# Side-chain swaps in an antibody Fv against a Bradyrhizobium H-NS protein

How does an antibody hold a largely helical surface where greasy side chains lie among acids and bases? It has to cover the nonpolar patches without stranding the charges beside them. That is the problem posed by this site on an H-NS histone family protein from Bradyrhizobium sp. LHD-71.

Target sequence: MNRQDLTRLSTDELWKIHEVVAEILASRILIEKQALDSKLSLLQQKGFSHNESSAPKSAGKREKRKYAKVLQKYRNPQDHSQTWSGRGKQPHWVAKLLKSGLKLDDLIIPQYRKMMKKAA

Starting Fv: VH: QVQLVQSGGGLVQPGGSLRVSCAASGFALLLYNMDWVRQAPGKGFEWVGRSRVIRLFVTTEYAASVRGRFTISRHTSEDLLYLELNTVKTEDTAVYFCARPPDEGLYPSDSEGIFGIWGQGTMVTVSS VL: DIQMTQSPSSVSASVGDRVIITCRASQGIYDALAWYQQKPGRAPRLLIYDADKLESGVPSRFSGRGSGTEFTLTINSLQPEDFATYYCQQYFDTTVTFGGGTKVEIK

Modelled complex:
Amino acid sequence: MNRQDLTRLSTDELWKIHEVVAEILASRILIEKQALDSKLSLLQQKGFSHNESSAPKSAGKREKRKYAKVLQKYRNPQDHSQTWSGRGKQPHWVAKLLKSGLKLDDLIIPQYRKMMKKAA
Amino acid sequence: QVQLVQSGGGLVQPGGSLRVSCAASGFALLLYNMDWVRQAPGKGFEWVGRSRVIRLFVTTEYAASVRGRFTISRHTSEDLLYLELNTVKTEDTAVYFCARPPDEGLYPSDSEGIFGIWGQGTMVTVSS
Amino acid sequence: DIQMTQSPSSVSASVGDRVIITCRASQGIYDALAWYQQKPGRAPRLLIYDADKLESGVPSRFSGRGSGTEFTLTINSLQPEDFATYYCQQYFDTTVTFGGGTKVEIK
Repeated sequence: MNRQDLTRLSTDELWKIHEVVAEILASRILIEKQALDSKLSLLQQKGFSHNESSAPKSAGKREKRKYAKVLQKYRNPQDHSQTWSGRGKQPHWVAKLLKSGLKLDDLIIPQYRKMMKKAA
Repeated sequence: QVQLVQSGGGLVQPGGSLRVSCAASGFALLLYNMDWVRQAPGKGFEWVGRSRVIRLFVTTEYAASVRGRFTISRHTSEDLLYLELNTVKTEDTAVYFCARPPDEGLYPSDSEGIFGIWGQGTMVTVSS
Repeated sequence: DIQMTQSPSSVSASVGDRVIITCRASQGIYDALAWYQQKPGRAPRLLIYDADKLESGVPSRFSGRGSGTEFTLTINSLQPEDFATYYCQQYFDTTVTFGGGTKVEIK
């Protein structure tokens, strides 16, 4: 997208693009910050002090029982065979799309969204 | 006023190539999903493919019958959508329509696959 | 692919009649169904989306209902401009598919 593409747009269309770009940038920066925070936490555990850790040792790891069938909430927009219920460990395809600047709400299956609104 | 004006098309021999164009007016093409749908003479409709936009990221999907032979592309500075038909077969003979979703909802995915605005159609005839 | 079966293939009706067109999906599609009207030599016109929602500018004599696998389009009090071919279409799957069409003709 070049400068001529942008100059042809109405004010309202430019504003919409601005909002999307700002949201994508904010999401990318947050993910990068989280990744850096994780690396710093590992360095603090490994190489710094034995005095006190910032987190308890007994992290709450809990295995959930399997259910026979779980409604899928999310799907990869490029490959509808890749779905996720929203429960358990986040799939790699979800993490990849979030890192690229998409939001989890962009991945919600439309029929699931409509079904949840009716249940309210 | 929102509209789609198509151009291109015509007669092409089997194995040949052709490009159909779709010009958007009254809206910014870069903000909308766009689909190609075809109708063989006297028949119903078959979906051809989609140029999807999610937060300005563009991806393409194709029906199995045309995958590897057809290409959907955008020329956003001109608000043009293209369908390039390559290695055409006689079964590709149809009127080709471009289509856009209706203006509704907070989530573009809610209107994916709904065709609210249609081009006038472009006839492509594959004949030797 | 999800197959869409439309019935009847044609209907002969008079102005003022009530016309009901049925569409069946080969699997559940929730309410991800649209209805279109097409006149000869023209592009289709969206009438109904999400099974029962009327598109802006479409007369209220058109209504849709259904969910899952069974859907209907109803035309209450058929008008002269309603003689056309009608198509259902699912958009639950990435590959959207259409019904075979129902031609509504003057009796």

All structures and outcomes here are model predictions, and none is an experimental measurement. Binder residues carry H: for the heavy chain or L: for the light chain, and target residues have no prefix. Numbering runs sequentially along each chain rather than following an antibody scheme. Each design is made from, and compared with, the current lead, which is initially the starting Fv.

## Design 1: H:A28R + H:L30R + H:L31A + H:T59I

These swaps come out behind in the prediction. In the starting CDR-H1, H:A28 makes a backbone hydrogen bond to E13, H:L30 rests against L9 and I17, and H:L31 meets E13 and I17. H:T59, in CDR-H2, touches Q78. The variant cannot be placed reliably, so its contacts are unknown. Making one leucine charged and shortening the other may uncover I17, but no swap is tested alone.

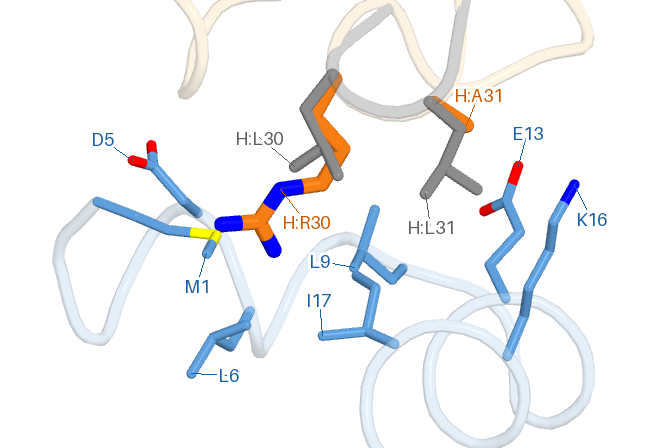
H:L30R and H:L31A, laid onto the earlier pose near L9, E13 and I17, with old side chains gray, new ones orange and target residues blue. Each close-up shows one of several predicted models, with close polar atoms joined by dashes; a bond that most other predictions lack is treated as absent in the text.

## Design 2: H:I54T

The threonine variant is predicted to bind more weakly. H:I54 in CDR-H2 lies against P77, L102 and D106, whereas the variant has no dependable pose. Threonine keeps the branched shape but is smaller and more polar, so the loss of nonpolar surface is a plausible cause.

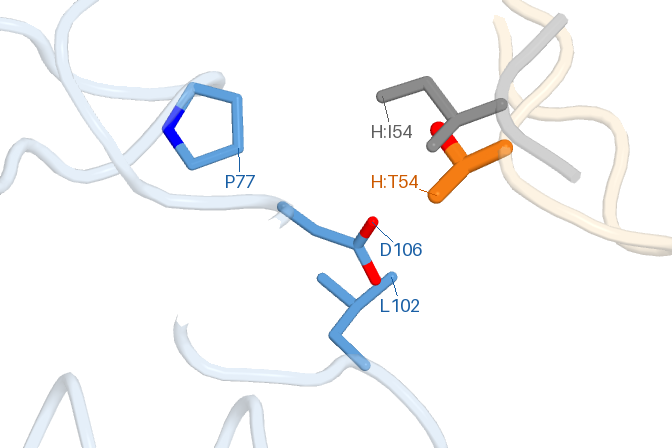
H:I54T with target residues P77, L102 and D106.

## Design 3: H:I54L + H:R55K + H:D110P + L:T94D

This combination comes out ahead in the prediction and becomes the current lead. H:L54 keeps P77 and D106 but leaves L102. H:K55 preserves the arginine's salt bridges to E23 and D106, gives up contact with I24, and no longer sits close to the like-charged K103. In CDR-H3, H:P110 trades a salt bridge with R113 for contact with R113, K114 and K117. In CDR-L3, L:D94 replaces hydrogen bonds to H80 with a salt bridge to R75.

The pose also shifts: H:R52 leaves P77 and approaches the positive R75, while L:D31 gains a salt bridge to K117. Better charge matching may contribute, though no single swap can take the credit.

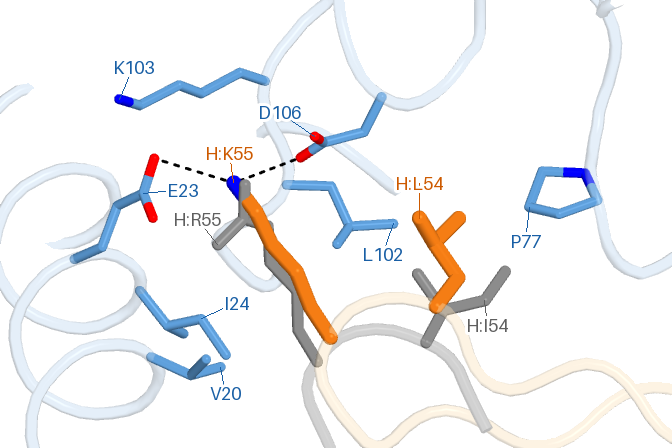
H:R55K and H:I54L among V20, E23, P77, L102, K103 and D106.

## Design 4: H:Y107I

Isoleucine here is probably behind in the prediction, and the lead stands. After the pose shift, H:Y107 in CDR-H3 only grazes D106, and H:I107 makes no lasting target contact. The ring or its hydroxyl may be useful, but so faint a contact explains little.

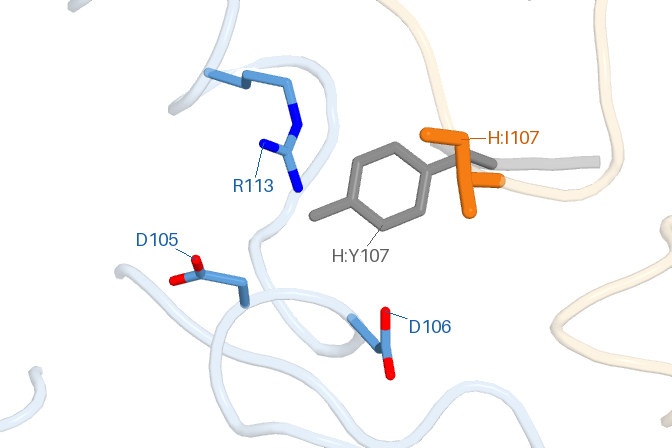
H:Y107I with D105, D106 and R113.

## Design 5: H:L31I + H:F57Y + L:Y30L + L:Y91W

Weaker binding is predicted for this set. H:I31 retains E13 and I17, and H:Y57 adds L97 to the phenylalanine's contact with L102. L:L30 adds K114 to M115 and K118, while L:W91 keeps the backbone hydrogen bond to K114 and also leans against that residue. Elsewhere, H:L54 loses P77. The contacts do not clearly explain the setback: touching more of the target need not mean fitting it better.

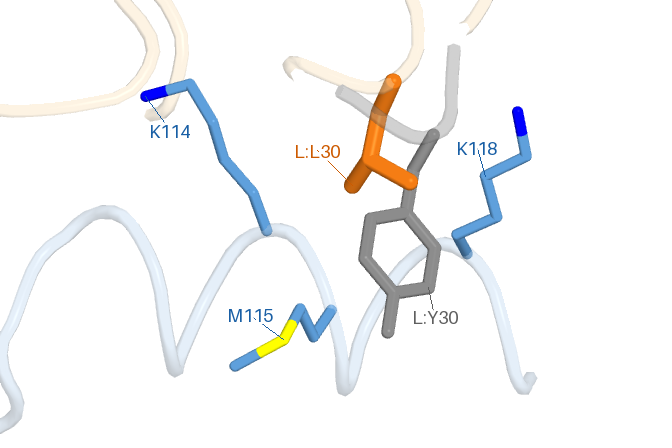
L:Y30L beside K114, M115 and K118.

## Design 6: H:L30F + H:P108T + H:S111G + L:D50Y

The prediction puts this design far behind. In the lead, H:L30 contacts M1 and I17. H:P108 just brushes D106 and R113, L:D50 skims K117, and H:S111 has no persistent partner. No trustworthy pose emerges for the variant. Removing a proline and adding a glycine could loosen CDR-H3, and the new aromatic rings could crowd the interface, but these possibilities cannot be separated.

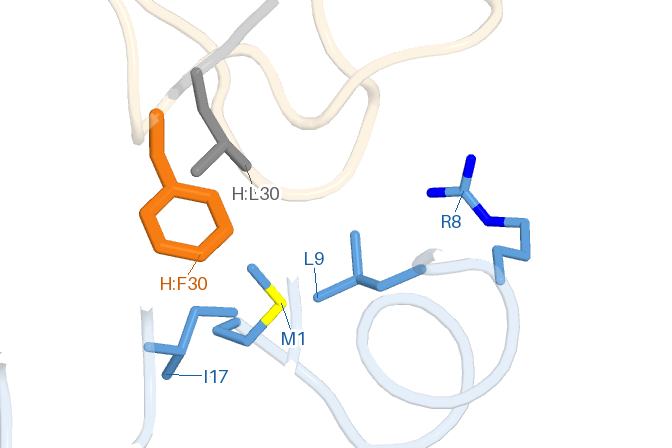
H:L30F with M1, R8, L9 and I17.

## Design 7: H:G116H

This swap is predicted to bind more tightly and is carried forward. Neither glycine nor histidine at this CDR-H3 position holds a steady contact with the target, so any effect is presumably indirect, perhaps through the shape of the loop.

Elsewhere, H:Y107 reaches E23, framework residue H:E61 hydrogen-bonds to H80, and L:D31 moves its salt bridge from K117 to K114. H:A28 loses its backbone hydrogen bond to E13, and H:L54 leaves D106.

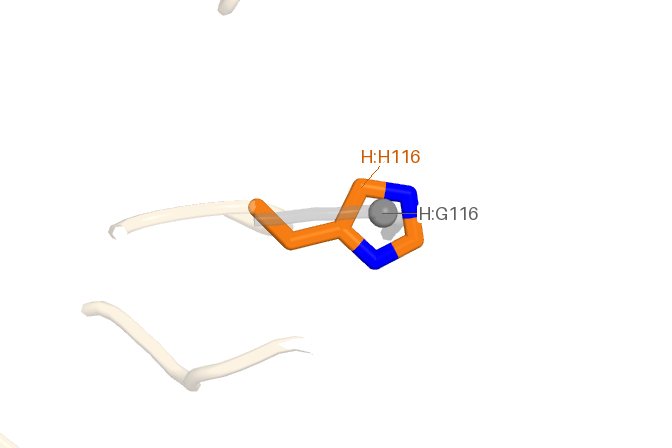
H:G116H, with no target residue close enough to be drawn.

## Design 8: H:R52Q + H:L54H + H:F57Y + H:P108Y

Together these swaps fall far behind in the prediction. In the lead, H:R52 hydrogen-bonds to H80 while lying near R75, H:L54 meets P77, H:F57 meets L102, and H:P108 touches D106. The variant's placement is too uncertain to read contacts from. Whatever relief comes from removing a positive charge near R75 may be outweighed by a more polar position 54 or a bulky ring in place of proline.

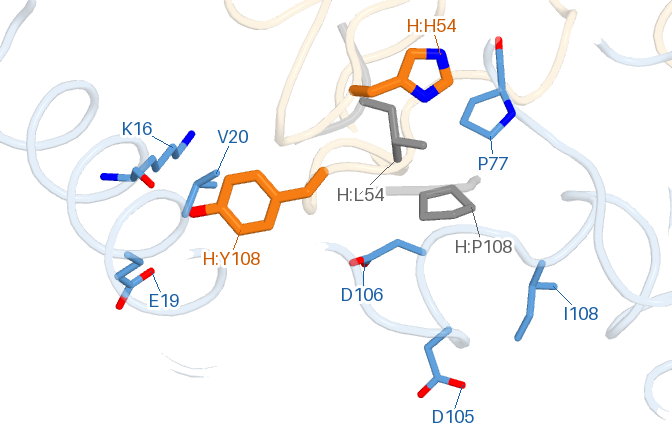
H:P108Y and H:L54H, laid onto the earlier pose near E19, V20, P77, D105 and D106.

## Design 9: H:P110D

Restoring the original aspartate comes out ahead in the prediction, making this the current lead. H:P110 has a backbone hydrogen bond to Q111 and contact with K114. H:D110 instead lies against K117 and forms a salt bridge with it, whereas its partner in the starting pose is R113. Nearby, H:P108 gains R113 and L:D31 loses its salt bridge to K114.

An acid seems well suited to this basic stretch of helix. The result also shows that a swap from a favorable group, here the proline of design 3, need not be the best choice for its position.

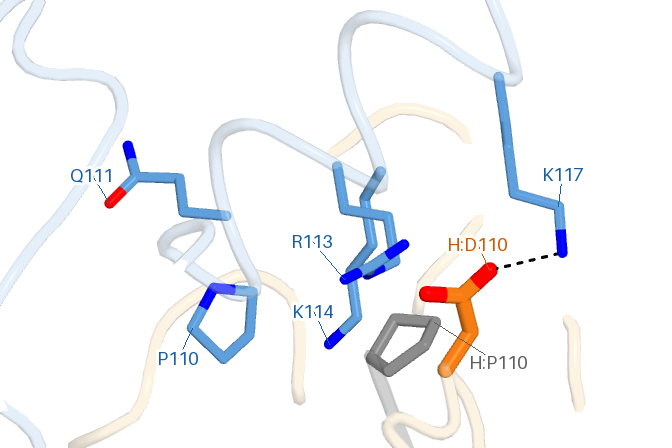
H:P110D with Q111, R113, K114 and K117.

## Design 10: H:L31E + H:K55Y + H:D110Y + L:Y30E

Much weaker binding is predicted here, and the model finds no convincing pose. The tyrosines remove the charges that pair H:K55 with E23 and D106, and H:D110 with K117. H:L31E puts an acid where leucine meets E13 and I17, and L:Y30E removes the ring lying against M115 and K118. Lost salt bridges and repulsion from E13 are reasonable suspects, though their shares are unknown.

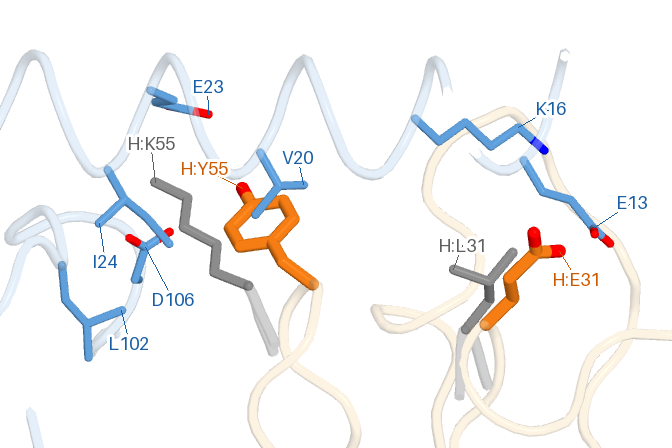
H:K55Y and H:L31E, laid onto the earlier pose near E13, V20, E23, L102 and D106.

## Design 11: L:Y91P

The prediction is essentially unchanged, and the lead keeps its tyrosine. L:Y91 in CDR-L3 makes a backbone hydrogen bond to K114, which L:P91 hardly reaches. Apparently neither that bond nor the aromatic ring contributes much in this setting.

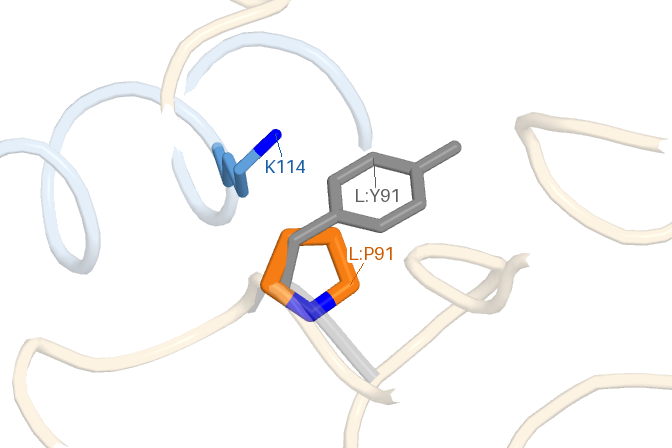
L:Y91P beside K114.

## Design 12: H:L106A

Trimming this leucine leaves the design far behind in the prediction. H:L106 in CDR-H3 rests on V20, while alanine makes no sustained contact with the target. H:L56 also loses I17 and H:L30 loses D5, and new contacts such as H:K55 with I24 do not compensate. The leucine probably both covers V20 and helps seat the neighboring loops on that helix.

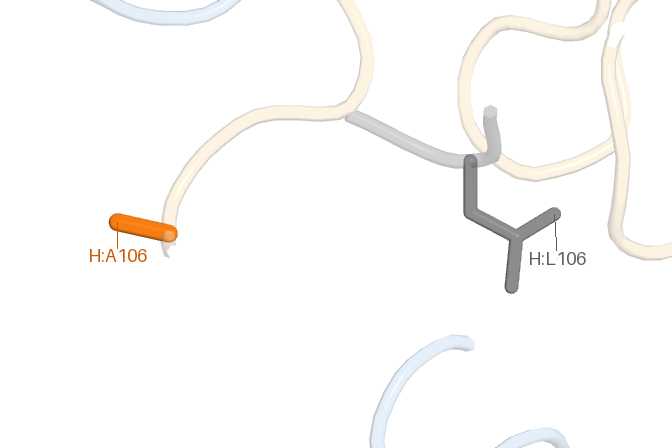
H:L106A, with the old binder laid onto the new pose and no target residue near enough to be drawn.

## Design 13: H:L30I + H:L31Y + H:L54G + H:D110L

This set is predicted to bind much more weakly. In the lead, H:L30 contacts D5, L9 and I17, H:L31 contacts E13 and I17, H:L54 lies against D106, and H:D110 pairs with K117. The variant does not settle into a credible pose. Deleting the side chain at 54 and the charge at 110 would fit designs 2 and 9 as causes, but the reshaped CDR-H1 may matter too.

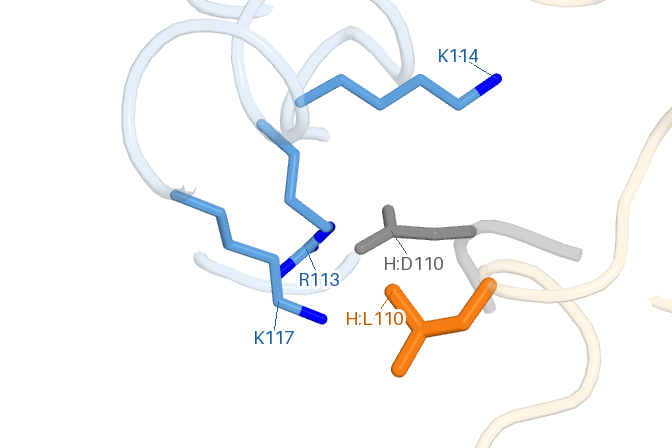
H:D110L, laid onto the earlier pose near R113, K114 and K117.

## Design 14: H:K55H + H:L56T + H:L106P + L:Y30F

A large drop in predicted binding follows these swaps, and the resulting pose is unreliable. H:K55, H:L56 and H:L106 all touch V20 in the lead, with H:L56 also covering I17, so one patch is disturbed from several sides. Histidine is also shorter than lysine and mostly neutral, making it an unlikely substitute in the salt bridges. L:Y30F removes only a hydroxyl near M115 and K118, and its own effect is unknown.

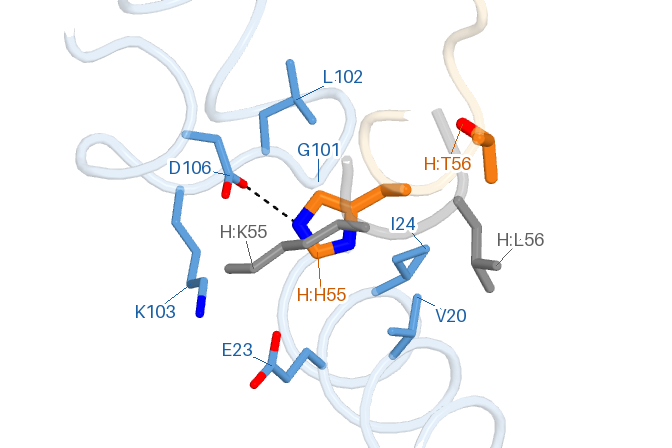
H:K55H and H:L56T among V20, E23, I24, L102 and D106.

## Design 15: H:K55L

On its own, this swap comes out far behind in the prediction. Leucine still touches L102 and D106, but it loses V20 and the salt bridges to E23 and D106. Removing the like charge near K103 does not make up for this, nor do new contacts of H:L54 and H:F57 with P77. The site appears to need a long side chain with a positive tip, which both lysine and the original arginine supply.

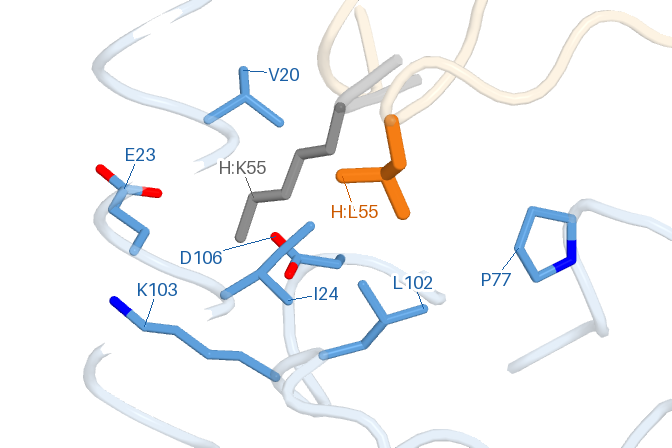
H:K55L with V20, E23, L102, K103 and D106.

## Design 16: H:L54Q

The glutamine variant is predicted to bind far more weakly. H:L54 sits against D106, and H:Q54 instead hydrogen-bonds to that residue's backbone. A new hydrogen bond is not necessarily a gain, since a polar group must shed water to form it. Taken with the threonine in design 2, this suggests that position 54 prefers a nonpolar side chain despite the neighboring acid.

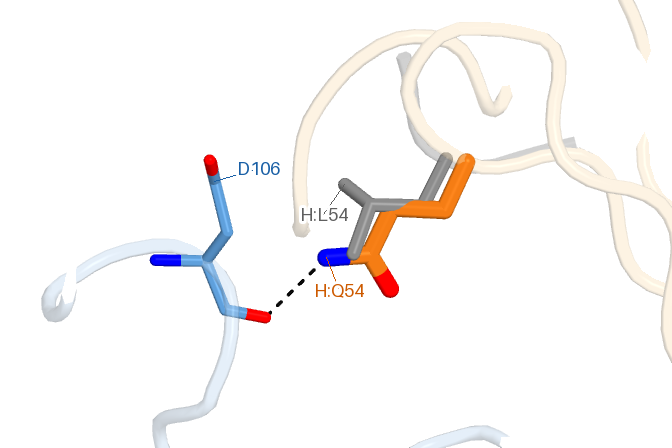
H:L54Q beside D106.

## The final lead

Design 9 is the best overall. It differs from the start by H:I54L + H:R55K + H:G116H + L:T94D and comes out far ahead of it in the prediction, with moderate confidence in the modelled interface.

Final Fv: VH: QVQLVQSGGGLVQPGGSLRVSCAASGFALLLYNMDWVRQAPGKGFEWVGRSRVLKLFVTTEYAASVRGRFTISRHTSEDLLYLELNTVKTEDTAVYFCARPPDEGLYPSDSEGIFHIWGQGTMVTVSS VL: DIQMTQSPSSVSASVGDRVIITCRASQGIYDALAWYQQKPGRAPRLLIYDADKLESGVPSRFSGRGSGTEFTLTINSLQPEDFATYYCQQYFDDTVTFGGGTKVEIK

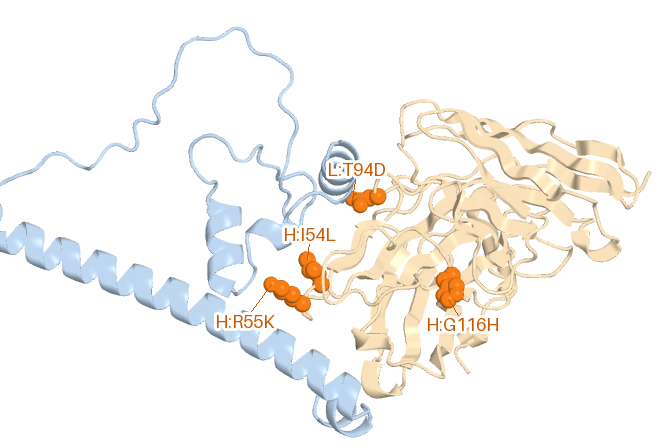
The whole final complex, with the target pale blue, the binder pale orange and side chains that differ from the start shown as orange spheres.

## What this target wants from a binder

The predictions favor nonpolar cover over I17 and V20, supplied by H:L30, H:L31, H:L56 and H:L106, with H:F57 against L102. Of these, only H:L106 is tested alone, and alanine is a poor substitute. Beside them, the predictions favor a long, positive side chain at H:55 to pair with E23 and D106, and an aliphatic one at H:54.

The target's basic residues are met by acids. H:D110 against K117 has the most direct support. The final model also pairs L:D94 with R75, L:D31 with K118, H:E104 with K16 and framework H:D79 with R8, though none of these is isolated by a swap. Histidine is favored over glycine at H:116 without touching the target, tyrosine is probably worth keeping at H:107, and L:91 tolerates proline.

The predictions argue against removing the charge at H:55, making H:54 polar or shrinking H:106. Extra contacts or a new hydrogen bond do not, by themselves, signal tighter predicted binding.